The target is the ribonuclease VapC from Xanthobacter tagetidis.

Target sequence: MFIDASALVAILNEEPEALLFLRLIEEACLPVTSPVATFETVLAVMRITGWDAGAAQDFVTELLAMLGIAQEPVTPAIASEAVSAFARFGKGRHPAALNLGDCFAYGAARTLGAALLFTGDDFSRTDIARP

Starting minibinder sequence: DDEKRDKKKDKWLGRKVVIAIIRALRRNDEEEIDELLEFLKEMIEEYKDNEKMRYFFKRALKLIMMFKEQDGESSDDAFDDFDEKAEEE

This is the structural model for those sequences.
């Protein structure tokens, strides 16, 4: 299961899906995210708390460790899949309007053969498998 | 049986602790942070024979301690530009 930043941010914002997402992460055999999703999550923590980037990054690093979420490196293969995702679903090209972060989350999930954990309208308008 | 029930309780407790940490992060309430810190210390001792849960509570405690380090330093002026890029066009 690949965890998009939108799922982590939903937890951080205490959205209605937060407990469901935590349960799905706990039940996953190999929950993973990426440095790109981590970057987006750090920005959300900074916005919520007003903390500097270093403190927010330390918090996210520890949160991911506590949840048992590993990070998948961004490889050329993942980048290739992200380009394909943009061509199919990208902003200005498709109603899903995937941005940079979305395309890399999509590309990572496709490369791993993993379902994508997400919230919001963007990915729901694509063909990506959900958990 | 009782072991399966205990594991379900442990998992549910773990998720509740995560939610409590997130709530403490958002509210920045010193009393709630201190109560959660004391609760986690009790859980570390209560679960001393359960390595997985003890490790989880120790990491949760580390997260709560980060809140105390940041008391009075809430400023985000340096990072507004990144927020705009991350939210996209």
């Amino acid at each position: 299961m690949f965890i998009d930043a939108s799922a982590l941010v939903a937890i951080l914002n205490e959205e209605p899906e937060a407990l469901l997402f935590l349960r799905l992460i706990e039940e996953a055999c190999l929950p993973v995210t990426s440095p790109v999703a981590t970057f987006e999550t750090v920005l959300a923590v900074m916005r919520i708390t007003g903390w500097d980037a270093g403190a927010a990054q330390d918090f996210v690093t520890e949160l991911l460790a506590m949840l048992g979420i590993a990070q998948e490196p961004v490889t050329p293969a993942i980048a290739s899949e992200a380009v394909s995702a943009f061509a199919r679903f990208g902003k200005g090209r498709h109603p899903a309007a995937l941005n940079l972060g979305d395309c890399f989350a999509y590309g990572a999930a496709r490369t791993l053969g993993a379902a994508l954990l997400f919230t919001g309208d963007d990915f729901s308008r694509t063909d990506i498998a959900r958990p | 049986d009782d072991e399966k029930r205990d594991k379900k309780k442990d998992k549910w407790l773990g998720r509740k602790v995560v939610i409590a940490i997130i709530r403490a992060l958002r509210r920045n309430d010193e009393e709630e942070i201190d109560e959660l810190l004391e609760f986690l210390k009790e859980m570390i001792e209560e679960y001393k024979d359960n390595e997985k849960m003890r490790y989880f509570f120790k990491r949760a405690l580390k997260l709560i301690m980060m809140f105390k380090e940041q008391d009075g330093e809430s400023s985000d002026d340096a990072f507004d530009d990144f927020d705009e890029k991350a939210e996209e066009e």

All structures and binding changes here are computed by a model that evaluates predicted interfaces, and none is measured.

## Step 1: K62R

Lys62, on the binder's third helix, forms a salt bridge with target Glu62. Per the model, binding after K62R moves neither up nor down. Arginine keeps the bridge, so either positive side chain seems to serve. The starting design remains the parent, the best design so far.

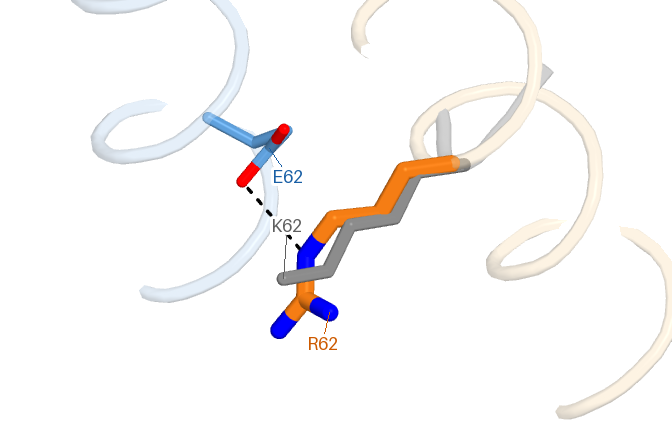
K62R beside target Glu62, with the old side chain in gray, the new one in orange and the target in blue. Dashes in these pictures mark polar contacts in a single prediction; the description keeps to bonds found in a majority of the models.

## Step 2: L25K+L63E+F79I

Binder Leu25, on the first helix, touches target Thr49, Trp51 and Phe59. Binder Leu63, on the third, meets target Phe59, Glu62, Leu63 and Met66, while Phe79, on the fourth, has no lasting contact. Scoring the three substitutions suggests far poorer binding, and they are dropped. The model cannot place the variant reliably. Burying charges against a largely nonpolar surface is a likely cause, though no single substitution can be blamed.

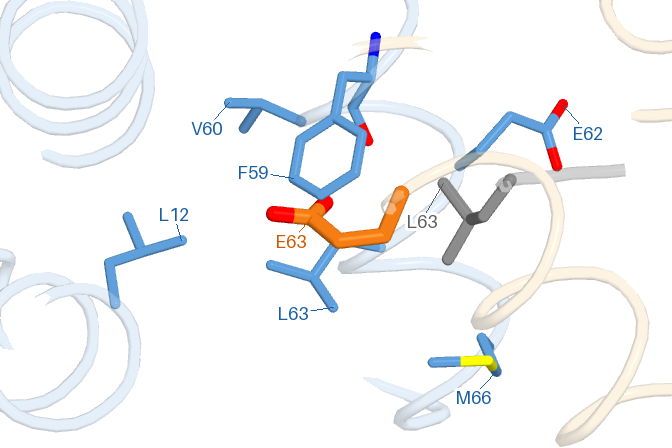
L63E, laid onto the parent's pose, near target Phe59, Glu62, Leu63 and Met66.

## Step 3: K11N+F56E+R59Q

Binder Lys11, on the first helix, touches target Glu26. On the third helix, Phe56 and Arg59 both contact target Met66, and Arg59 pairs with target Glu62. Predicted binding deteriorates sharply versus the parent, which stays. No dependable pose emerges. The set removes an aromatic contact and two positive charges near target glutamates, and any of these losses could contribute.

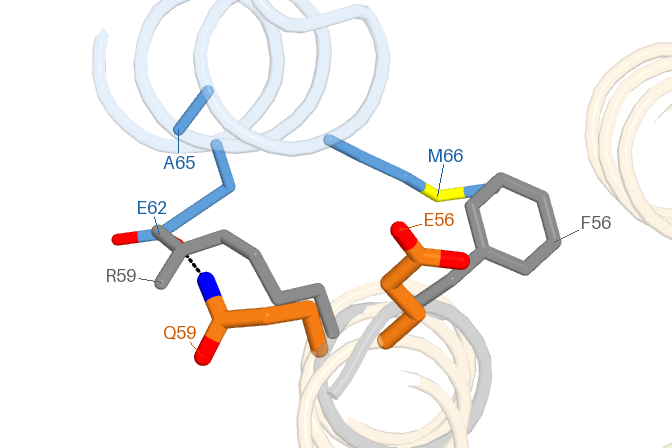
R59Q and F56E with target Glu62, Ala65 and Met66.

## Step 4: K16A

Lys16, on the binder's first helix, only grazes target Leu19. Once K16A is made, the binder is expected to grip about as tightly as the parent does. Alanine makes no lasting contact, suggesting that the lysine contributes little. The substitution is not kept.

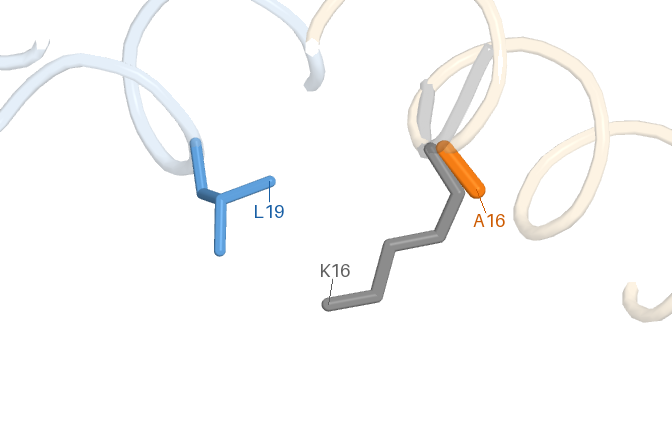
K16A near target Leu19.

## Step 5: D83M

Asp83, on the binder's fourth helix, has no regular partner on the target. Modelled binding after D83M stays level, and the parent stands. Binder Met83 and Phe79 now reach target Leu43, while binder Val18 loses target Met66. Extra nonpolar contact outside the main interface apparently brings no net gain.

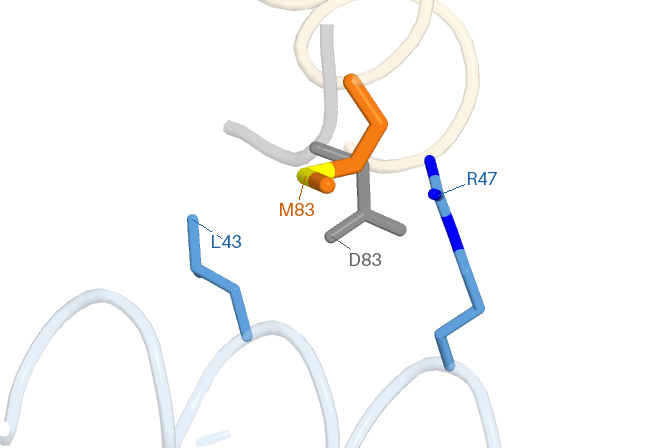
D83M with target Leu43 and Arg47.

## Step 6: R59M

Binder Arg59 bridges to target Glu62 and lies against target Met66. Scoring R59M suggests much poorer binding, so arginine stays. The variant's placement is uncertain. Methionine offers a long nonpolar chain but no charge, which implies that the salt bridge matters. Its loss may also have contributed in step 3.

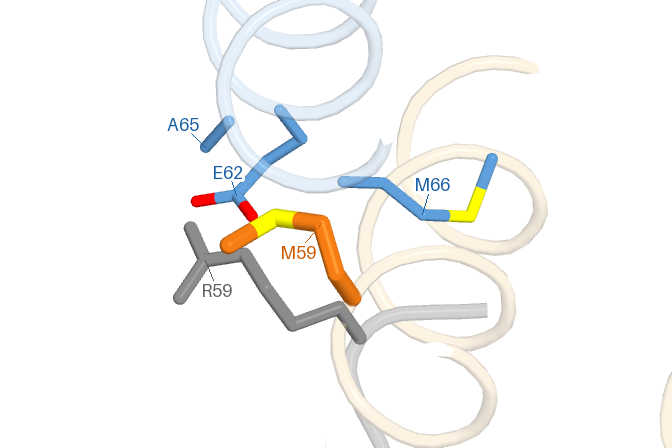
R59M, laid onto the parent's pose, with target Glu62, Ala65 and Met66.

## Step 7: I21M

Ile21, on the binder's first helix, touches target Phe59 and Met66. With I21M, predicted binding falls far below the parent's, and the substitution is discarded. Met21 retains only target Met66. Binder Val18 also loses target Met66 and Leu67, and binder Phe67 loses target Phe59. The compact, branched isoleucine probably supports the surrounding packing in a way that a longer side chain cannot.

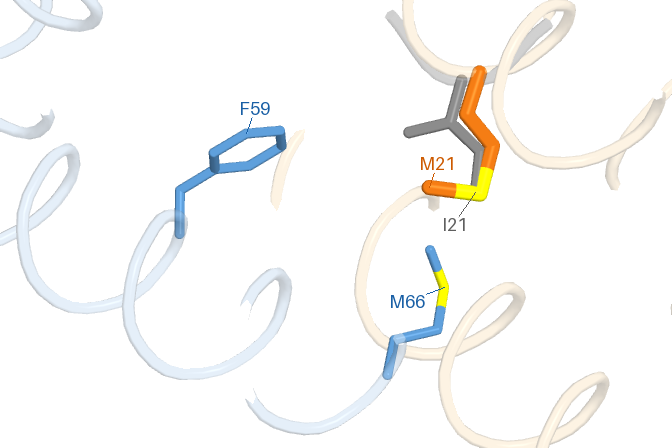
I21M with target Phe59 and Met66.

## Step 8: L25V+F67M+S75Y

Binder Leu25 and Phe67, the latter on the third helix, both contact target Trp51 and Phe59, and Leu25 also reaches target Thr49. Ser75, on the fourth helix, has no stable contact. The variant is expected to hold the target about as tightly as the parent, and is not adopted.

Val25 keeps only target Phe59, Met67 keeps only target Trp51, and Tyr75 finds no partner. Binder Ile21 loses target Phe59 too. The thinner contacts do not explain the level result, though this patch may tolerate less bulky nonpolar residues.

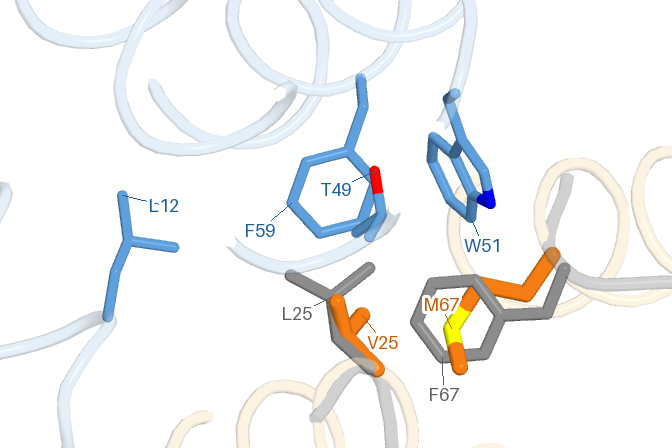
L25V and F67M with target Leu12, Thr49, Trp51 and Phe59.

## Step 9: L63F

Binder Leu63 sits among target Phe59, Glu62, Leu63 and Met66. Per the model, binding after L63F moves steeply downward, so leucine is retained. The ring loses target Leu63 while keeping the other three, and binder Lys62 no longer lies as closely against target Glu62. Phenylalanine is nonpolar too, so the likely problem is shape: a broad, rigid ring may not seat where leucine does.

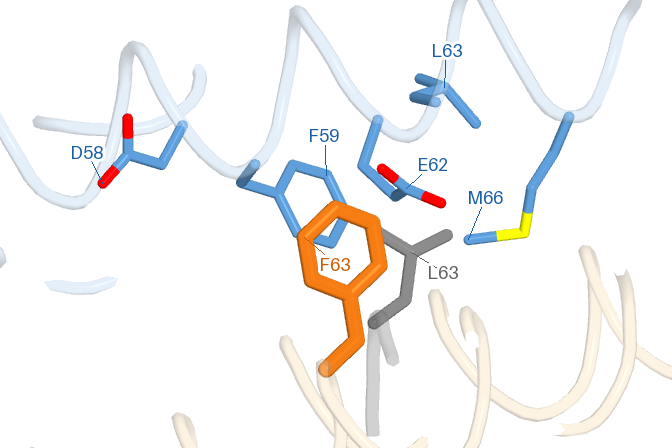
L63F with target Asp58, Phe59, Glu62, Leu63 and Met66.

## Step 10: E89I

Glu89, in the loop that ends the binder, makes no lasting target contact. Scoring E89I suggests unchanged binding, and the parent stays. Isoleucine also remains clear of the target. Binder Val18 loses target Met66, as in the level steps 1 and 5, so that contact alone seems to say little about the outcome.

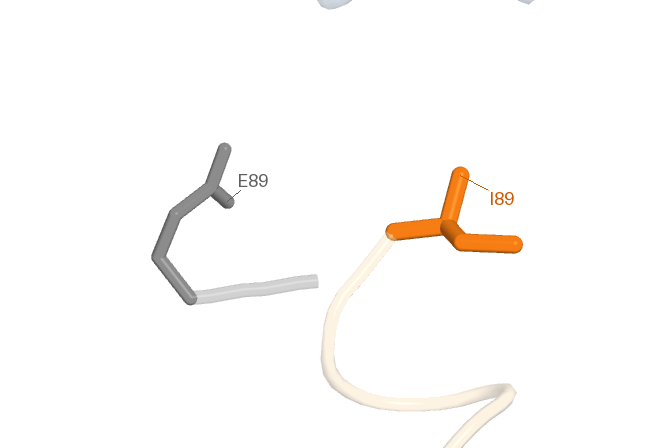
E89I, with the old binder laid onto the new pose and no target residue near enough to draw.

## Step 11: K11H+I21F+F67P

Binder Lys11 touches target Glu26, Ile21 touches target Phe59 and Met66, and Phe67 touches target Trp51 and Phe59. Predicted binding deteriorates greatly, and the set is rejected. The model finds no reliable placement. Proline may disrupt the third helix, and phenylalanine may crowd position 21, but the three effects cannot be separated.

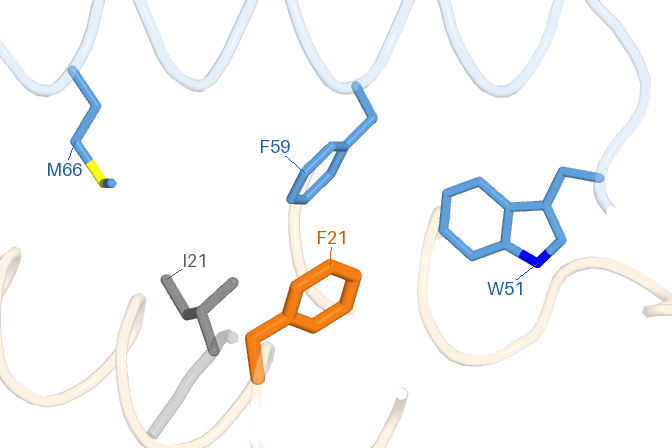
I21F with target Trp51, Phe59 and Met66.

## Step 12: F67W

Binder Phe67 spans target Trp51 and Phe59. Once F67W is made, the binder is expected to grip more loosely than the parent, which stays. Trp67 touches only target Trp51, and binder Ile21 loses target Phe59. Similar losses were tolerated in step 8, so the bulk of tryptophan is a likelier cause than the missing contacts.

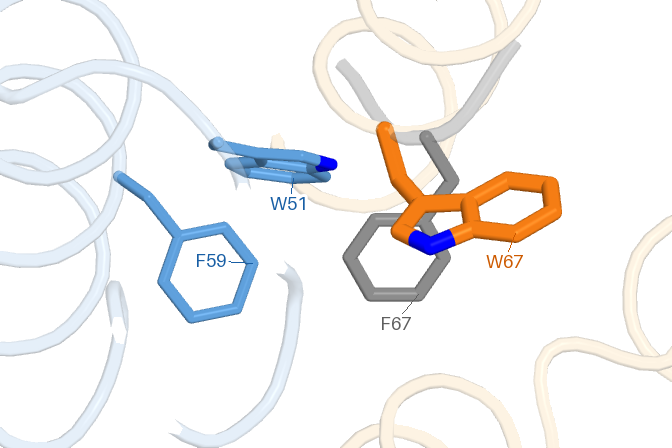
F67W with target Trp51 and Phe59.

## Step 13: L25Y

Binder Leu25 rests against target Thr49, Trp51 and Phe59. Modelled binding after L25Y drops far below the parent's, and tyrosine is not kept. It loses target Trp51 but adds Leu12 and Ile48, while binder Ile22 gains target Glu14. Despite the added contacts, a large ring with a polar hydroxyl probably fits poorly in a site that accepts leucine or, in step 8, valine.

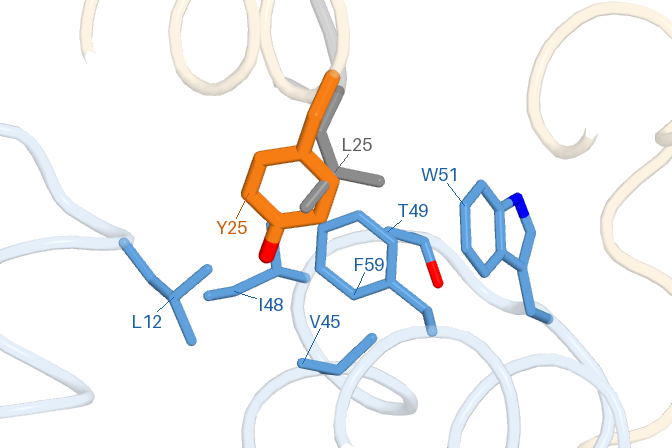
L25Y with target Leu12, Ile48, Thr49, Trp51 and Phe59.

## Step 14: F56Y+F79E+D83E

Binder Phe56 contacts target Met66, while Phe79 and Asp83 have no consistent partners. Scoring this set suggests essentially the same binding, so the parent continues. Tyr56 preserves the contact with target Met66, and neither glutamate engages the target. Position 56 appears to accept either aromatic ring.

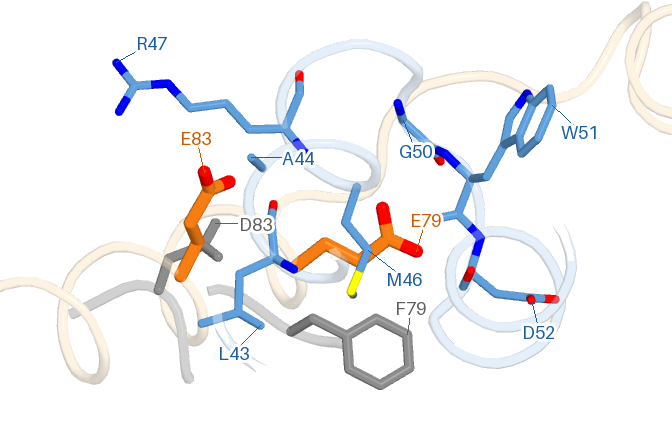
F79E and D83E near target Leu43, Met46, Arg47 and Trp51.

## Step 15: K11Q+G14M+K62R

Binder Lys11 touches target Glu26, Gly14 on the same helix has no lasting contact, and Lys62 pairs with target Glu62. Predicted binding improves, and this variant becomes the parent.

Gln11 still touches target Glu26, Met14 brushes it, and Arg62 keeps the salt bridge. Binder Leu25 gains target Ile48, Arg59 lies closer against target Glu62, and Val18 loses target Met66. Because K62R alone was neutral, the gain probably involves the other substitutions, singly or in combination. Replacing glycine may steady the first helix, but no variant isolates that effect.

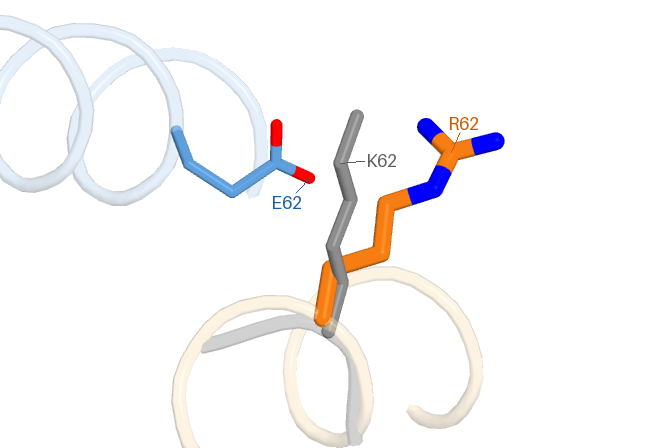
K62R with target Glu62.

## Step 16: F67I

In the new parent, binder Phe67 still contacts target Trp51 and Phe59. Once F67I is made, the binder is expected to grip more tightly, and the substitution is kept. Isoleucine reaches both rings. Binder Val18 regains target Met66, while the contacts gained by Leu25 and Arg59 in step 15 lapse. A compact, branched side chain probably fits these rings better, consistent with tryptophan faring worse and methionine being tolerated in combination.

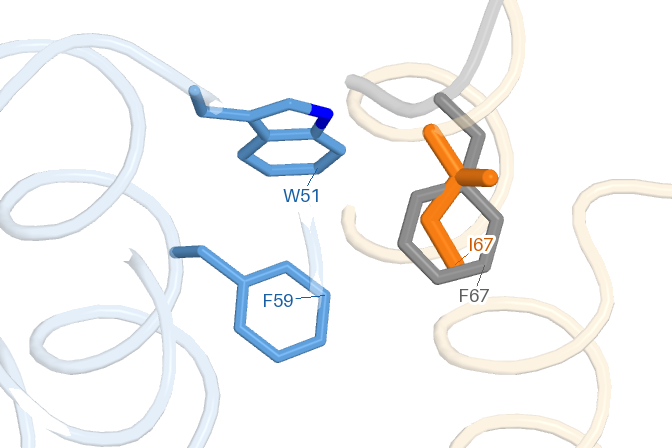
F67I with target Trp51 and Phe59.

## What the target wants

The best design carries K11Q+G14M+K62R+F67I. It has a confidently modelled interface and is predicted to bind far better than the starting design.

Final sequence: DDEKRDKKKDQWLMRKVVIAIIRALRRNDEEEIDELLEFLKEMIEEYKDNEKMRYFFKRALRLIMMIKEQDGESSDDAFDDFDEKAEEE

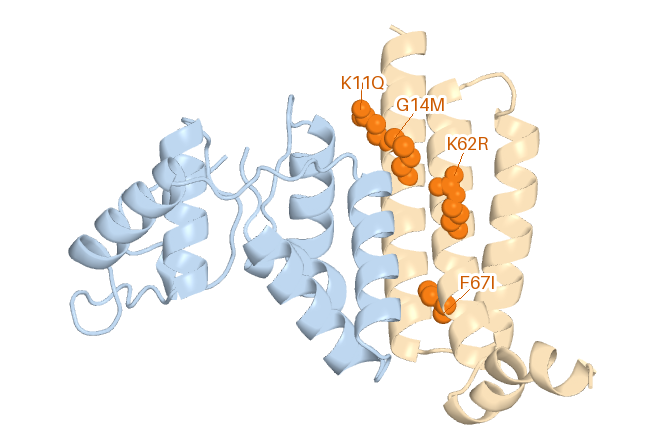
The final complex, with the target in pale blue, the binder in pale orange and the side chains changed from the start as orange spheres.

The binder's first and third helices carry the interface. Against target Trp51, Phe59 and Met66, the predictions favor medium-sized aliphatic side chains: isoleucine at binder positions 21 and 67, and leucine at 25 and 63. Beside this core, they favor arginine at 59 and a positive residue at 62, both facing target Glu62, and accept phenylalanine or tyrosine at 56. Gln11 and Met14 are supported only as a set with Arg62.

Other modelled contacts go untested. Binder Arg15 pairs with target Glu26, Arg23 and Arg26 pair with target Glu14, and Arg26 also hydrogen-bonds to target Asn13 and the Leu12 backbone. Binder Val18, Ile19, Ile22, Met66 and Gln70 extend the packing.

The predictions argue against enlarging the core residues or removing the charge at 59 and, less directly, against putting charges or proline in the core. The substitutions tried at 16, on the fourth helix and at the chain's end offer no predicted gain. For this target, a well-fitting side chain appears to matter more than additional contacts.